The binder covers an arginine-rich surface of uroporphyrin-III methyltransferase, formed by loops and adjoining helices, where charged side chains lie among aromatic and aliphatic ones.

Target sequence: MIIHCKRAYEAASAGDGQRFLVDRLWPRGVSREQLQAQWLKDVAPSTELRQWFDHRAERWDAFRQRYQQELAAHPQLLAPLRDALDAGPVTLVYGARDTEHNQAVALREYLLSHPRRTP

The binder is an antibody Fv whose heavy chain (HC) and light chain (LC) are each numbered sequentially.

Starting design: VH: QVQLVQSGAEVKKPGSSVKVSCKASGYNFADHYTHWVRQAPGQGLEWMGEIFADDGDTDYNQRFKGRVTITADESTSTAYMELSSLRSEDTAVYYCAREDPGVATALDIWGQGTLVTVSS VL: DIVMTQTPLSLSVTPGQPASISCRSSQSLVGLLGINLLHWYLQKPGQSPQLLIYEASKRASGVPDRFSGSGSGTDFTLKISRVEAEDVGVYYCMQGPSTPFTFGQGTKLEIK

Predicted starting complex, target first:
Amino acid sequence: MIIHCKRAYEAASAGDGQRFLVDRLWPRGVSREQLQAQWLKDVAPSTELRQWFDHRAERWDAFRQRYQQELAAHPQLLAPLRDALDAGPVTLVYGARDTEHNQAVALREYLLSHPRRTP
Amino acid sequence: QVQLVQSGAEVKKPGSSVKVSCKASGYNFADHYTHWVRQAPGQGLEWMGEIFADDGDTDYNQRFKGRVTITADESTSTAYMELSSLRSEDTAVYYCAREDPGVATALDIWGQGTLVTVSS
Amino acid sequence: DIVMTQTPLSLSVTPGQPASISCRSSQSLVGLLGINLLHWYLQKPGQSPQLLIYEASKRASGVPDRFSGSGSGTDFTLKISRVEAEDVGVYYCMQGPSTPFTFGQGTKLEIK
């Protein structure tokens, strides 16, 4: 599985594969034509969790755990991402300035550690 | 149909407050910014502030800081603008307008406007 | 705050003739992805403003192709190839890169 994380303000490239915006907020100043991503608003962290995190790096470990618990509680929301990963690379697009401590990084970790399997 | 419908005209005394409502229909209110823009008689357009209804996040024109409060109620798809300590120069038509996130800060749908008259 | 300056402030045009309106900003309006966040609105007499052009050159839904926008950075132009009676009103440019969002003073278009 190839999963990239890319800021909404970086240009799309051929290696991106299918692009998904995993943010509850649309990136200001970016048009649909420029973003070239399907908006998966409901996959993003809950409003309460996002506001509690407030981009504070000291809260990163707790944020990762709580967000991955939210993802585990609603596995059906990941279907578009898992279908896209069966077809090729996927890029998780996010708006945050912090490239290391954001929801796309945590979602990538979750998807890599919980791959879709058949028995 | 996508539309914004505002509350009716108001006449206020100096020093009082006014609260204008803006009801959205035909789209997902939580996914959009709602803006407030005013126009004094015979004058141009002046941006007052904005709200993102999903999280209640606001931003205000510094000229109005301390006097304007913008709120939203997702359950009724309604935004509100309250302007306090009214003066005669606050007499204007107050518009709400929608920013579609995919149109990059453009205001694509406008309410019909609400005339607020401040007179002694 | 970004200052938006429109010229002319008033324009009187014979039907069928072209019109051109200029908008200049005190700072570049180029967003992080290289697009010009400059929008044009028309306010017809007695009506709310309506979006005409967004991102400097893109026509909003339902806007006739006689309207075109151009420019980049700090200098932008709205053109009407052949003015019609329904084009009467006040035209505003608005910058979009940063709050507070600001408008030009407006350009009143009249039919001569």
């Amino acid at each position: 599985m190839i999963i990239h994380c890319k800021r909404a303000y970086e240009a799309a490239s051929a290696g991106d594969g299918q692009r998904f915006l995993v943010d509850r907020l649309w990136p200001r100043g970016v048009s649909r034509e420029q973003l070239q991503a399907q908006w998966l608003k409901d996959v993003a962290p809950s409003t309460e969790l996002r506001q509690w995190f407030d981009h504070r790096a000291e809260r990163w470990d707790a944020f990762r755990q709580r967000y991955q618990q939210e993802l585990a509680a609603h596995p059906q929301l990941l279907a578009p991402l898992r279908d896209a990963l069966d077809a090729g690379p996927v890029t998780l697009v996010y708006g945050a300035r912090d490239t290391e401590h954001n929801q796309a990084v945590a979602l990538r970790e979750y998807l890599l550690s919980h791959p879709r399997r058949t028995p | 149909q996508v539309q914004l419908v505002q509350s009716g005209a108001e006449v206020k005394k100096p020093g009082s407050s006014v609260k204008v409502s803006c009801k959205a229909s035909g789209y997902n209110f939580a996914d959009h910014y709602t803006h407030w823009v005013r126009q004094a008689p015979g004058q141009g357009l002046e941006w007052m502030g904005e709200i993102f209804a999903d999280d209640g996040d606001t931003d205000y024109n510094q000229r109005f800081k301390g006097r304007v409060t913008i709120t939203a109620d997702e359950s009724t798809s309604t935004a509100y603008m309250e302007l306090s300590s009214l003066r005669s120069e606050d007499t204007a038509v107050y518009y709400c307008a929608r920013e579609d996130p995919g149109v990059a800060t453009a205001l694509d749908i406008w309410g019909q406007g609400t005339l607020v008259t401040v007179s002694s | 705050d970004i200052v938006m300056t429109q010229t002319p402030l008033s324009l009187s045009v014979t039907p069928g003739q072209p019109a051109s309106i200029s908008c200049r900003s005190s700072q570049s309006l180029v967003g992080l992805l290289g697009i010009n966040l400059l929008h044009w609105y028309l306010q017809k007499p007695g009506q709310s403003p309506q979006l005409l052009i967004y991102e400097a050159s893109k026509r909003a839904s339902g806007v006739p192709d006689r309207f075109s926008g151009s420019g980049s950075g700090t200098d932008f132009t709205l053109k009407i190839s052949r003015v019609e009676a329904e084009d009467v009103g006040v035209y505003y440019c608005m910058q979009g890169p940063s709050t507070p969002f600001t408008f030009g003073q407006g350009t009143k278009l009249e039919i001569k």

Residues without a chain label belong to the target. All structures and outcomes here are computed predictions about the interface, not measurements.

Round 1 changes HC Asp31 to Glu in CDR-H1, where the aspartate rests against Trp39 and forms a salt bridge with Lys41. In this variant, predicted binding is about as strong as in the starting design, which remains the running best. Glutamate keeps both partners, suggesting that either acid fits, although HC Asp54 loses its hydrogen bond to Thr47.

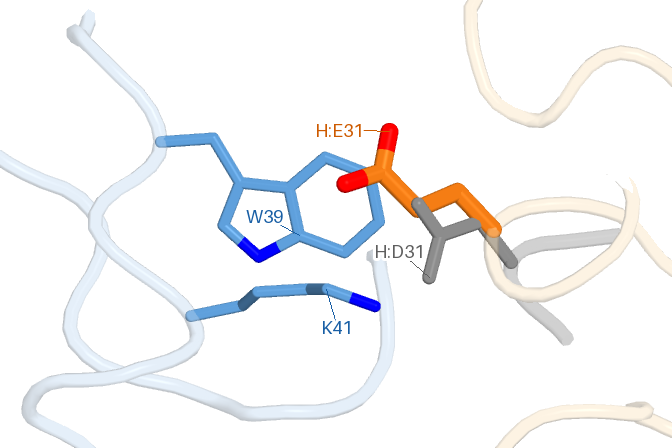
HC Asp31 to Glu beside Trp39 and Lys41, with the old side chain gray, the new one orange and target residues blue. Throughout, dashed lines are the polar contacts of just the one model drawn; only those that persist from model to model count as bonds in the text.

Round 2 changes the same Lys41 partner, HC Asp31, to Thr. When this edit is modeled, the complex is destabilized. No reliable pose emerges, but a neutral threonine cannot form the salt bridge, which may explain the loss.

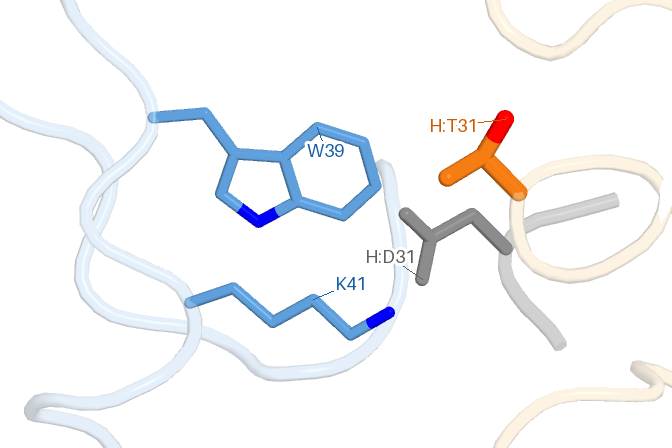
HC Asp31 to Thr, with Trp39 and Lys41.

Round 3 changes HC Asp54 to Gln in CDR-H2, replacing a residue that pairs with Arg24 and hydrogen-bonds to Thr47. This variant is predicted to bind far more loosely. Its placement is uncertain, but the result suggests that a polar amide cannot stand in for the negative charge.

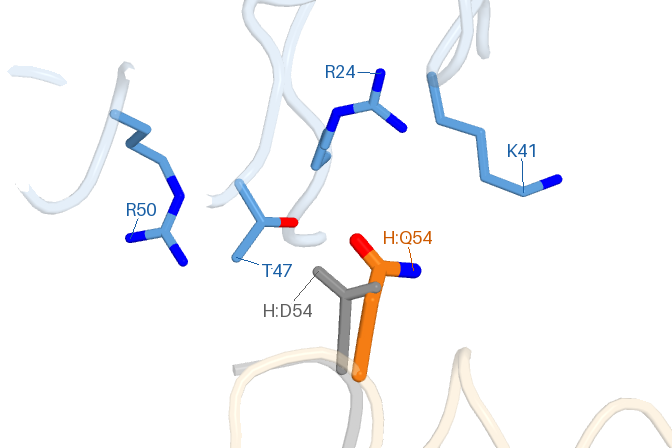
HC Asp54 to Gln, with Arg24, Lys41, Thr47 and Arg50.

Round 4 changes HC Asp54 to Phe, again at the contact with Arg24 and Thr47. Predicted binding is far weaker than in the running best. The model settles on no dependable pose; a nonpolar ring probably suits this basic patch poorly.

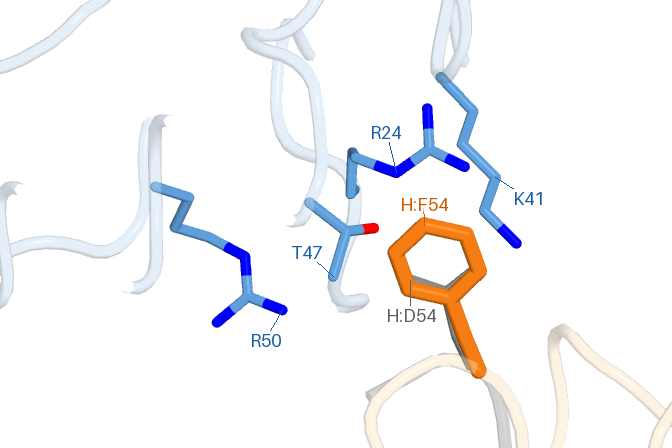
HC Asp54 to Phe, laid onto the earlier design's pose near Arg24, Lys41, Thr47 and Arg50.

Round 5 changes HC Asp100 to Glu and HC Thr105 to Leu in CDR-H3. The aspartate pairs with Arg32, and the threonine only grazes Arg28. The modeled complex is stabilized, and both edits are carried forward. Glutamate keeps the salt bridge, while leucine lies against Arg28 and Gly29. The backbone hydrogen bond of HC Pro101 moves from Trp26 to Arg32, and HC Ala104 leaves Gly29. Leucine's larger nonpolar surface may help, but neither edit is tested alone.

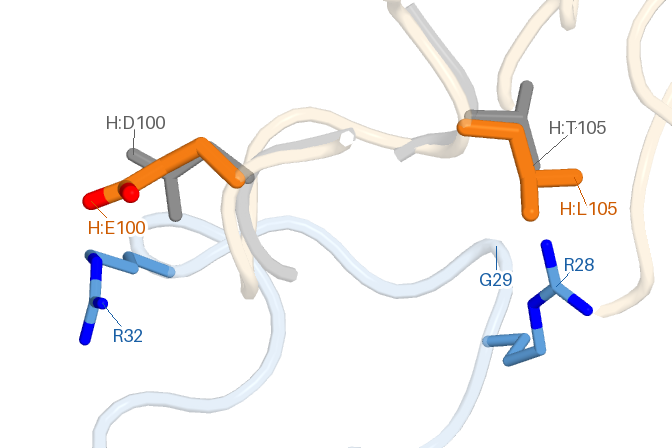
HC Thr105 to Leu and HC Asp100 to Glu, with Arg28, Gly29 and Arg32.

Round 6 repeats HC Asp31 to Glu on the new running best, where the aspartate still touches Trp39 and Lys41. The variant is predicted to bind much like the running best and is set aside. The Trp39 contact goes while the salt bridge stays, suggesting that charge matters more here.

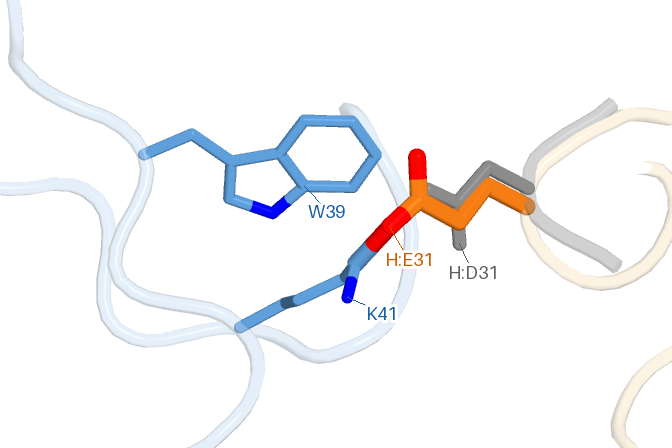
HC Asp31 to Glu, with Trp39 and Lys41.

Round 7 changes HC Asp31 to Pro and HC Tyr33 to Phe. The aspartate meets Trp39 and Lys41, and the tyrosine, also in CDR-H1, leans on Arg28. Predicted binding is weaker than in the running best. With no trustworthy pose, the lost charge, the constrained backbone and the missing hydroxyl all remain possible causes.

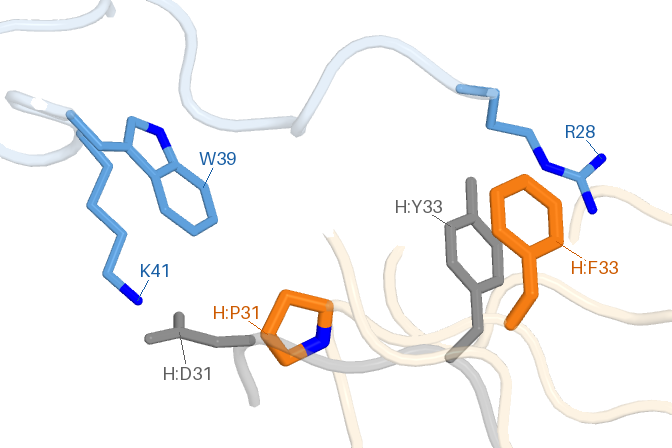
HC Asp31 to Pro and HC Tyr33 to Phe, with Arg28, Trp39 and Lys41.

Round 8 changes HC His35 to Glu, HC Gly102 to Ile and LC Ile35 to His. The histidine (CDR-H1) skims Arg28, the glycine (CDR-H3) shares a backbone hydrogen bond with Arg32, and the isoleucine (CDR-L1) contacts Gln34. The modeled complex is strongly destabilized, and its geometry is unresolved. A branched side chain in place of glycine could disturb the backbone pairing, but any of the edits may be responsible.

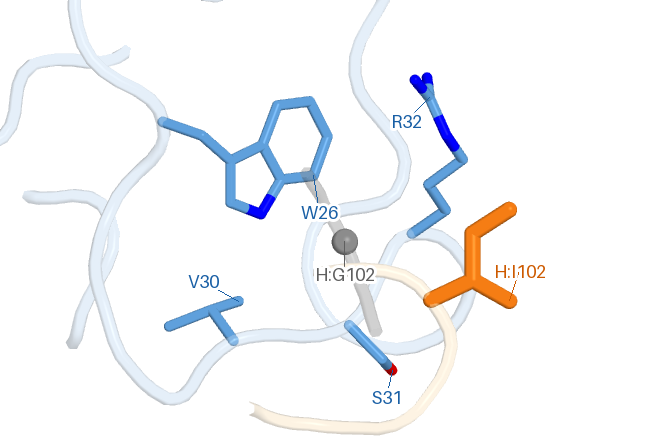
HC Gly102 to Ile, with Trp26, Val30, Ser31 and Arg32.

Round 9 changes HC Asp31 to Glu, HC Asp55 to Tyr and HC Val103 to Met. HC Asp31 meets Trp39 and Lys41, HC Asp55 (CDR-H2) pairs with Arg50, and the valine (CDR-H3) has no lasting contact. The variant is predicted to bind more tightly, and all three edits are kept. Tyrosine lies across Arg24, Thr47 and Arg50, with a backbone hydrogen bond to Gln51. Glutamate retains Lys41, and methionine finds no stable partner. HC Tyr33 also gains Leu25, and LC Ile35 gains Val30. The new ring's broad contact may outweigh the lost salt bridge, though its effect is not isolated.

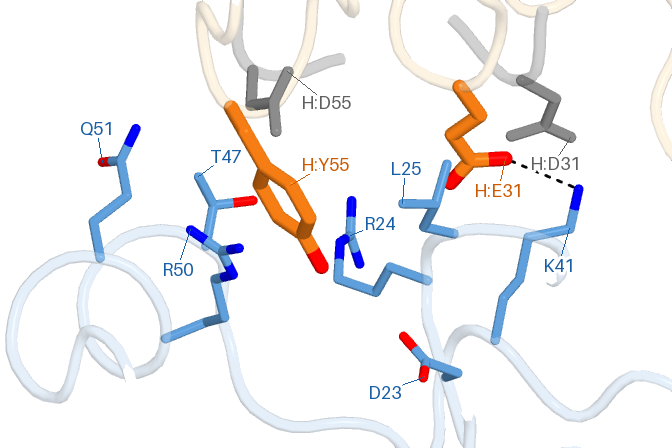
HC Asp55 to Tyr and HC Asp31 to Glu, with target residues including Arg24, Lys41, Thr47, Arg50 and Gln51.

Round 10 changes HC Asp54 to Tyr, replacing the acid that engages Arg24 and Thr47. Predicted binding is weaker than in the running best. Tyrosine touches both residues and hydrogen-bonds to Arg24, but this apparently does not repay the loss of the salt bridge and the Thr47 hydrogen bond.

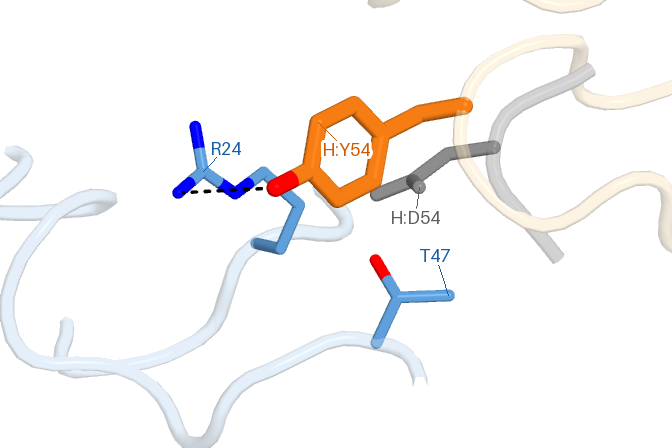
HC Asp54 to Tyr, with Arg24 and Thr47.

Round 11 changes LC Ile35 to Ser, where the isoleucine sits against Val30, Ser31 and Gln34. When this edit is modeled, the complex is stabilized, giving a new running best. Serine trades that packing for a hydrogen bond to Gln34, whose amide probably prefers a small polar partner.

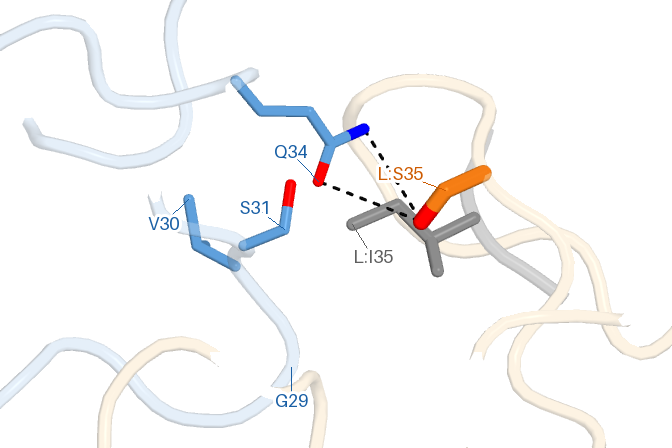
LC Ile35 to Ser, with Gly29, Val30, Ser31 and Gln34.

Round 12 changes LC Gly34 to Lys in CDR-L1, where the glycine just brushes Gln34. The variant is expected to bind about as well as the running best and is not kept. Lysine makes no persistent contact, which likely explains the lack of effect.

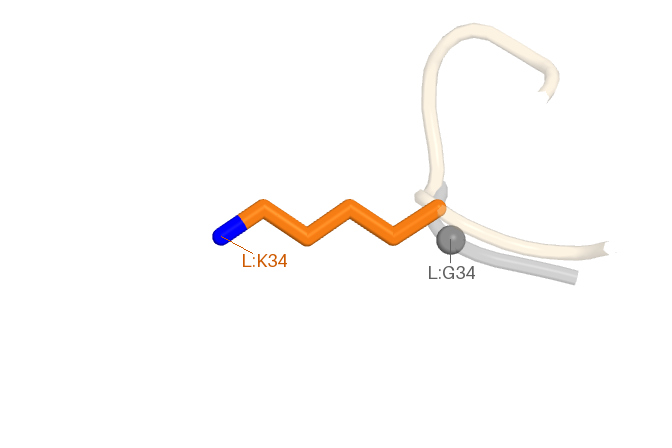
LC Gly34 to Lys, with no target residue close enough to be drawn.

Round 13 changes HC Phe52 to Leu and returns HC Leu105 to Thr. The phenylalanine (CDR-H2) contacts Leu25, and HC Leu105 covers Arg28 and Gly29. Predicted binding is weaker than in the running best. HC Leu52 still reaches Leu25, but threonine scarcely meets Arg28 or Gly29. Elsewhere, polar contacts appear, including a salt bridge from HC Asp54 to Arg50, while packing against Thr47 and Leu25 is reduced. Poorer packing at HC position 105 would agree with round 5, though the loss of the ring may also contribute.

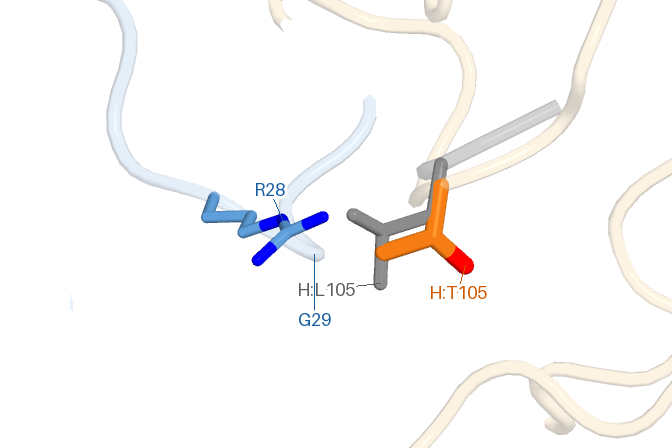
HC Leu105 to Thr, with Arg28 and Gly29.

Round 14 changes LC Leu37 to Ser in CDR-L1, where the leucine rests on Gly29. The modeled complex is about as stable as before, and the running best stands. Serine loses the contact, while HC Asp54 gains links to Arg50 and Gln51 and drops its hydrogen bond to Thr47. The leucine contact may be minor, or shifts elsewhere may offset its loss.

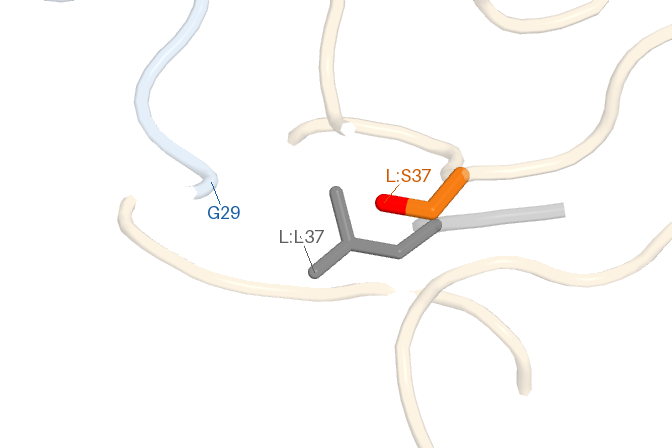
LC Leu37 to Ser, with Gly29.

Round 15 changes HC Tyr33 to Val, removing a ring that touches Leu25 and Arg28. The variant is predicted to bind more tightly and becomes the running best. Valine keeps only Arg28, HC Phe52 gains Arg24, and HC Asp54 loses its packing against Thr47. A smaller side chain may let its neighbors settle, but the contacts do not clearly explain the gain.

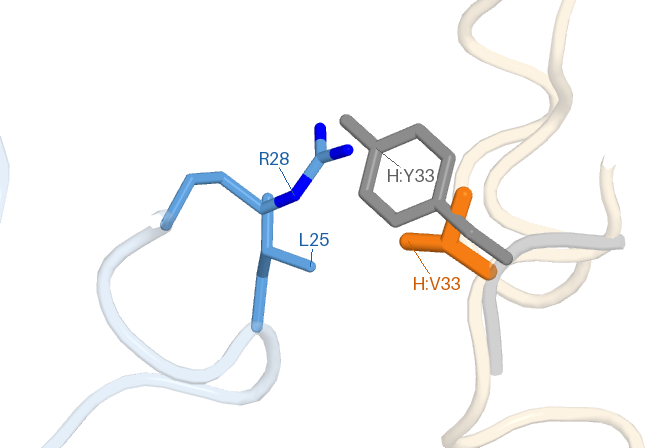
HC Tyr33 to Val, with Leu25 and Arg28.

Round 16 changes HC Val33 to Tyr and HC Asp54 to Tyr. The valine contacts Arg28, and the aspartate engages Arg24 and Thr47. Predicted binding is far weaker than in the running best. HC Tyr33 regains Leu25, while HC Tyr54 hydrogen-bonds to Arg24 but loses the salt bridge and Thr47. HC Glu31 now pairs with Arg24, apparently without compensating. Rounds 10 and 15 suggest that both edits carry a cost.

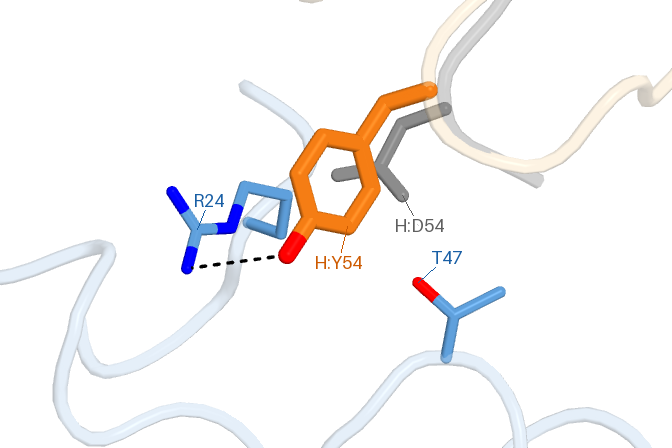
HC Asp54 to Tyr, with Arg24 and Thr47.

The best design overall comes from round 15. It carries HC Glu31, HC Val33, HC Tyr55, HC Glu100, HC Met103, HC Leu105 and LC Ser35. Its interface is modeled with confidence, and its predicted binding is far better than that of the starting design.

Final design: VH: QVQLVQSGAEVKKPGSSVKVSCKASGYNFAEHVTHWVRQAPGQGLEWMGEIFADYGDTDYNQRFKGRVTITADESTSTAYMELSSLRSEDTAVYYCAREEPGMALALDIWGQGTLVTVSS VL: DIVMTQTPLSLSVTPGQPASISCRSSQSLVGLLGSNLLHWYLQKPGQSPQLLIYEASKRASGVPDRFSGSGSGTDFTLKISRVEAEDVGVYYCMQGPSTPFTFGQGTKLEIK

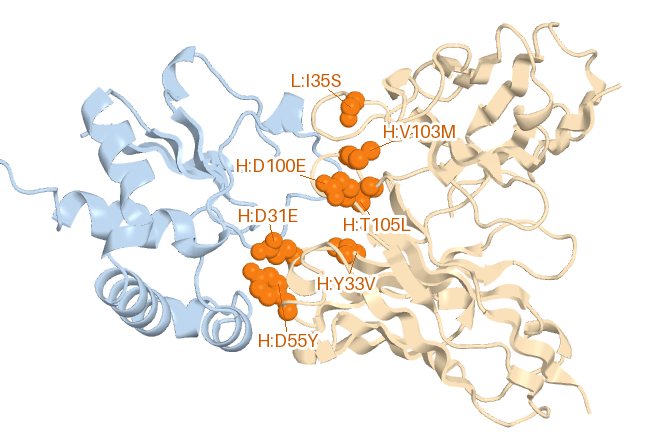
The whole final complex, with the target pale blue, the binder pale orange and side chains that differ from the start as orange spheres.

The predictions favor acids facing this target's basic residues. The clearest case is HC Asp54 at Arg24, followed by Asp or Glu at HC position 31 for Lys41. HC Glu50 and HC Glu99 also pair with Arg28, HC Asp57 with Arg50 and LC Lys58 with Glu33, although no round tests these.

Around those charges, the predictions favor a compact valine at HC position 33 and a small hydrogen-bonding serine at LC position 35. Designs with HC Tyr55 and HC Leu105 lying against the arginines also fare well, though each arrived with other edits. HC Phe52, HC Pro101 and LC Leu33 supply further packing, and HC Gly102 pairs with the Arg32 backbone. LC positions 34 and 37 tolerate the edits tried. The predictions disfavor uncharged replacements at HC position 54 and, less sharply, at HC position 31. On less certain evidence, they also disfavor adding bulk at HC position 102 or shrinking HC positions 52 and 105 together.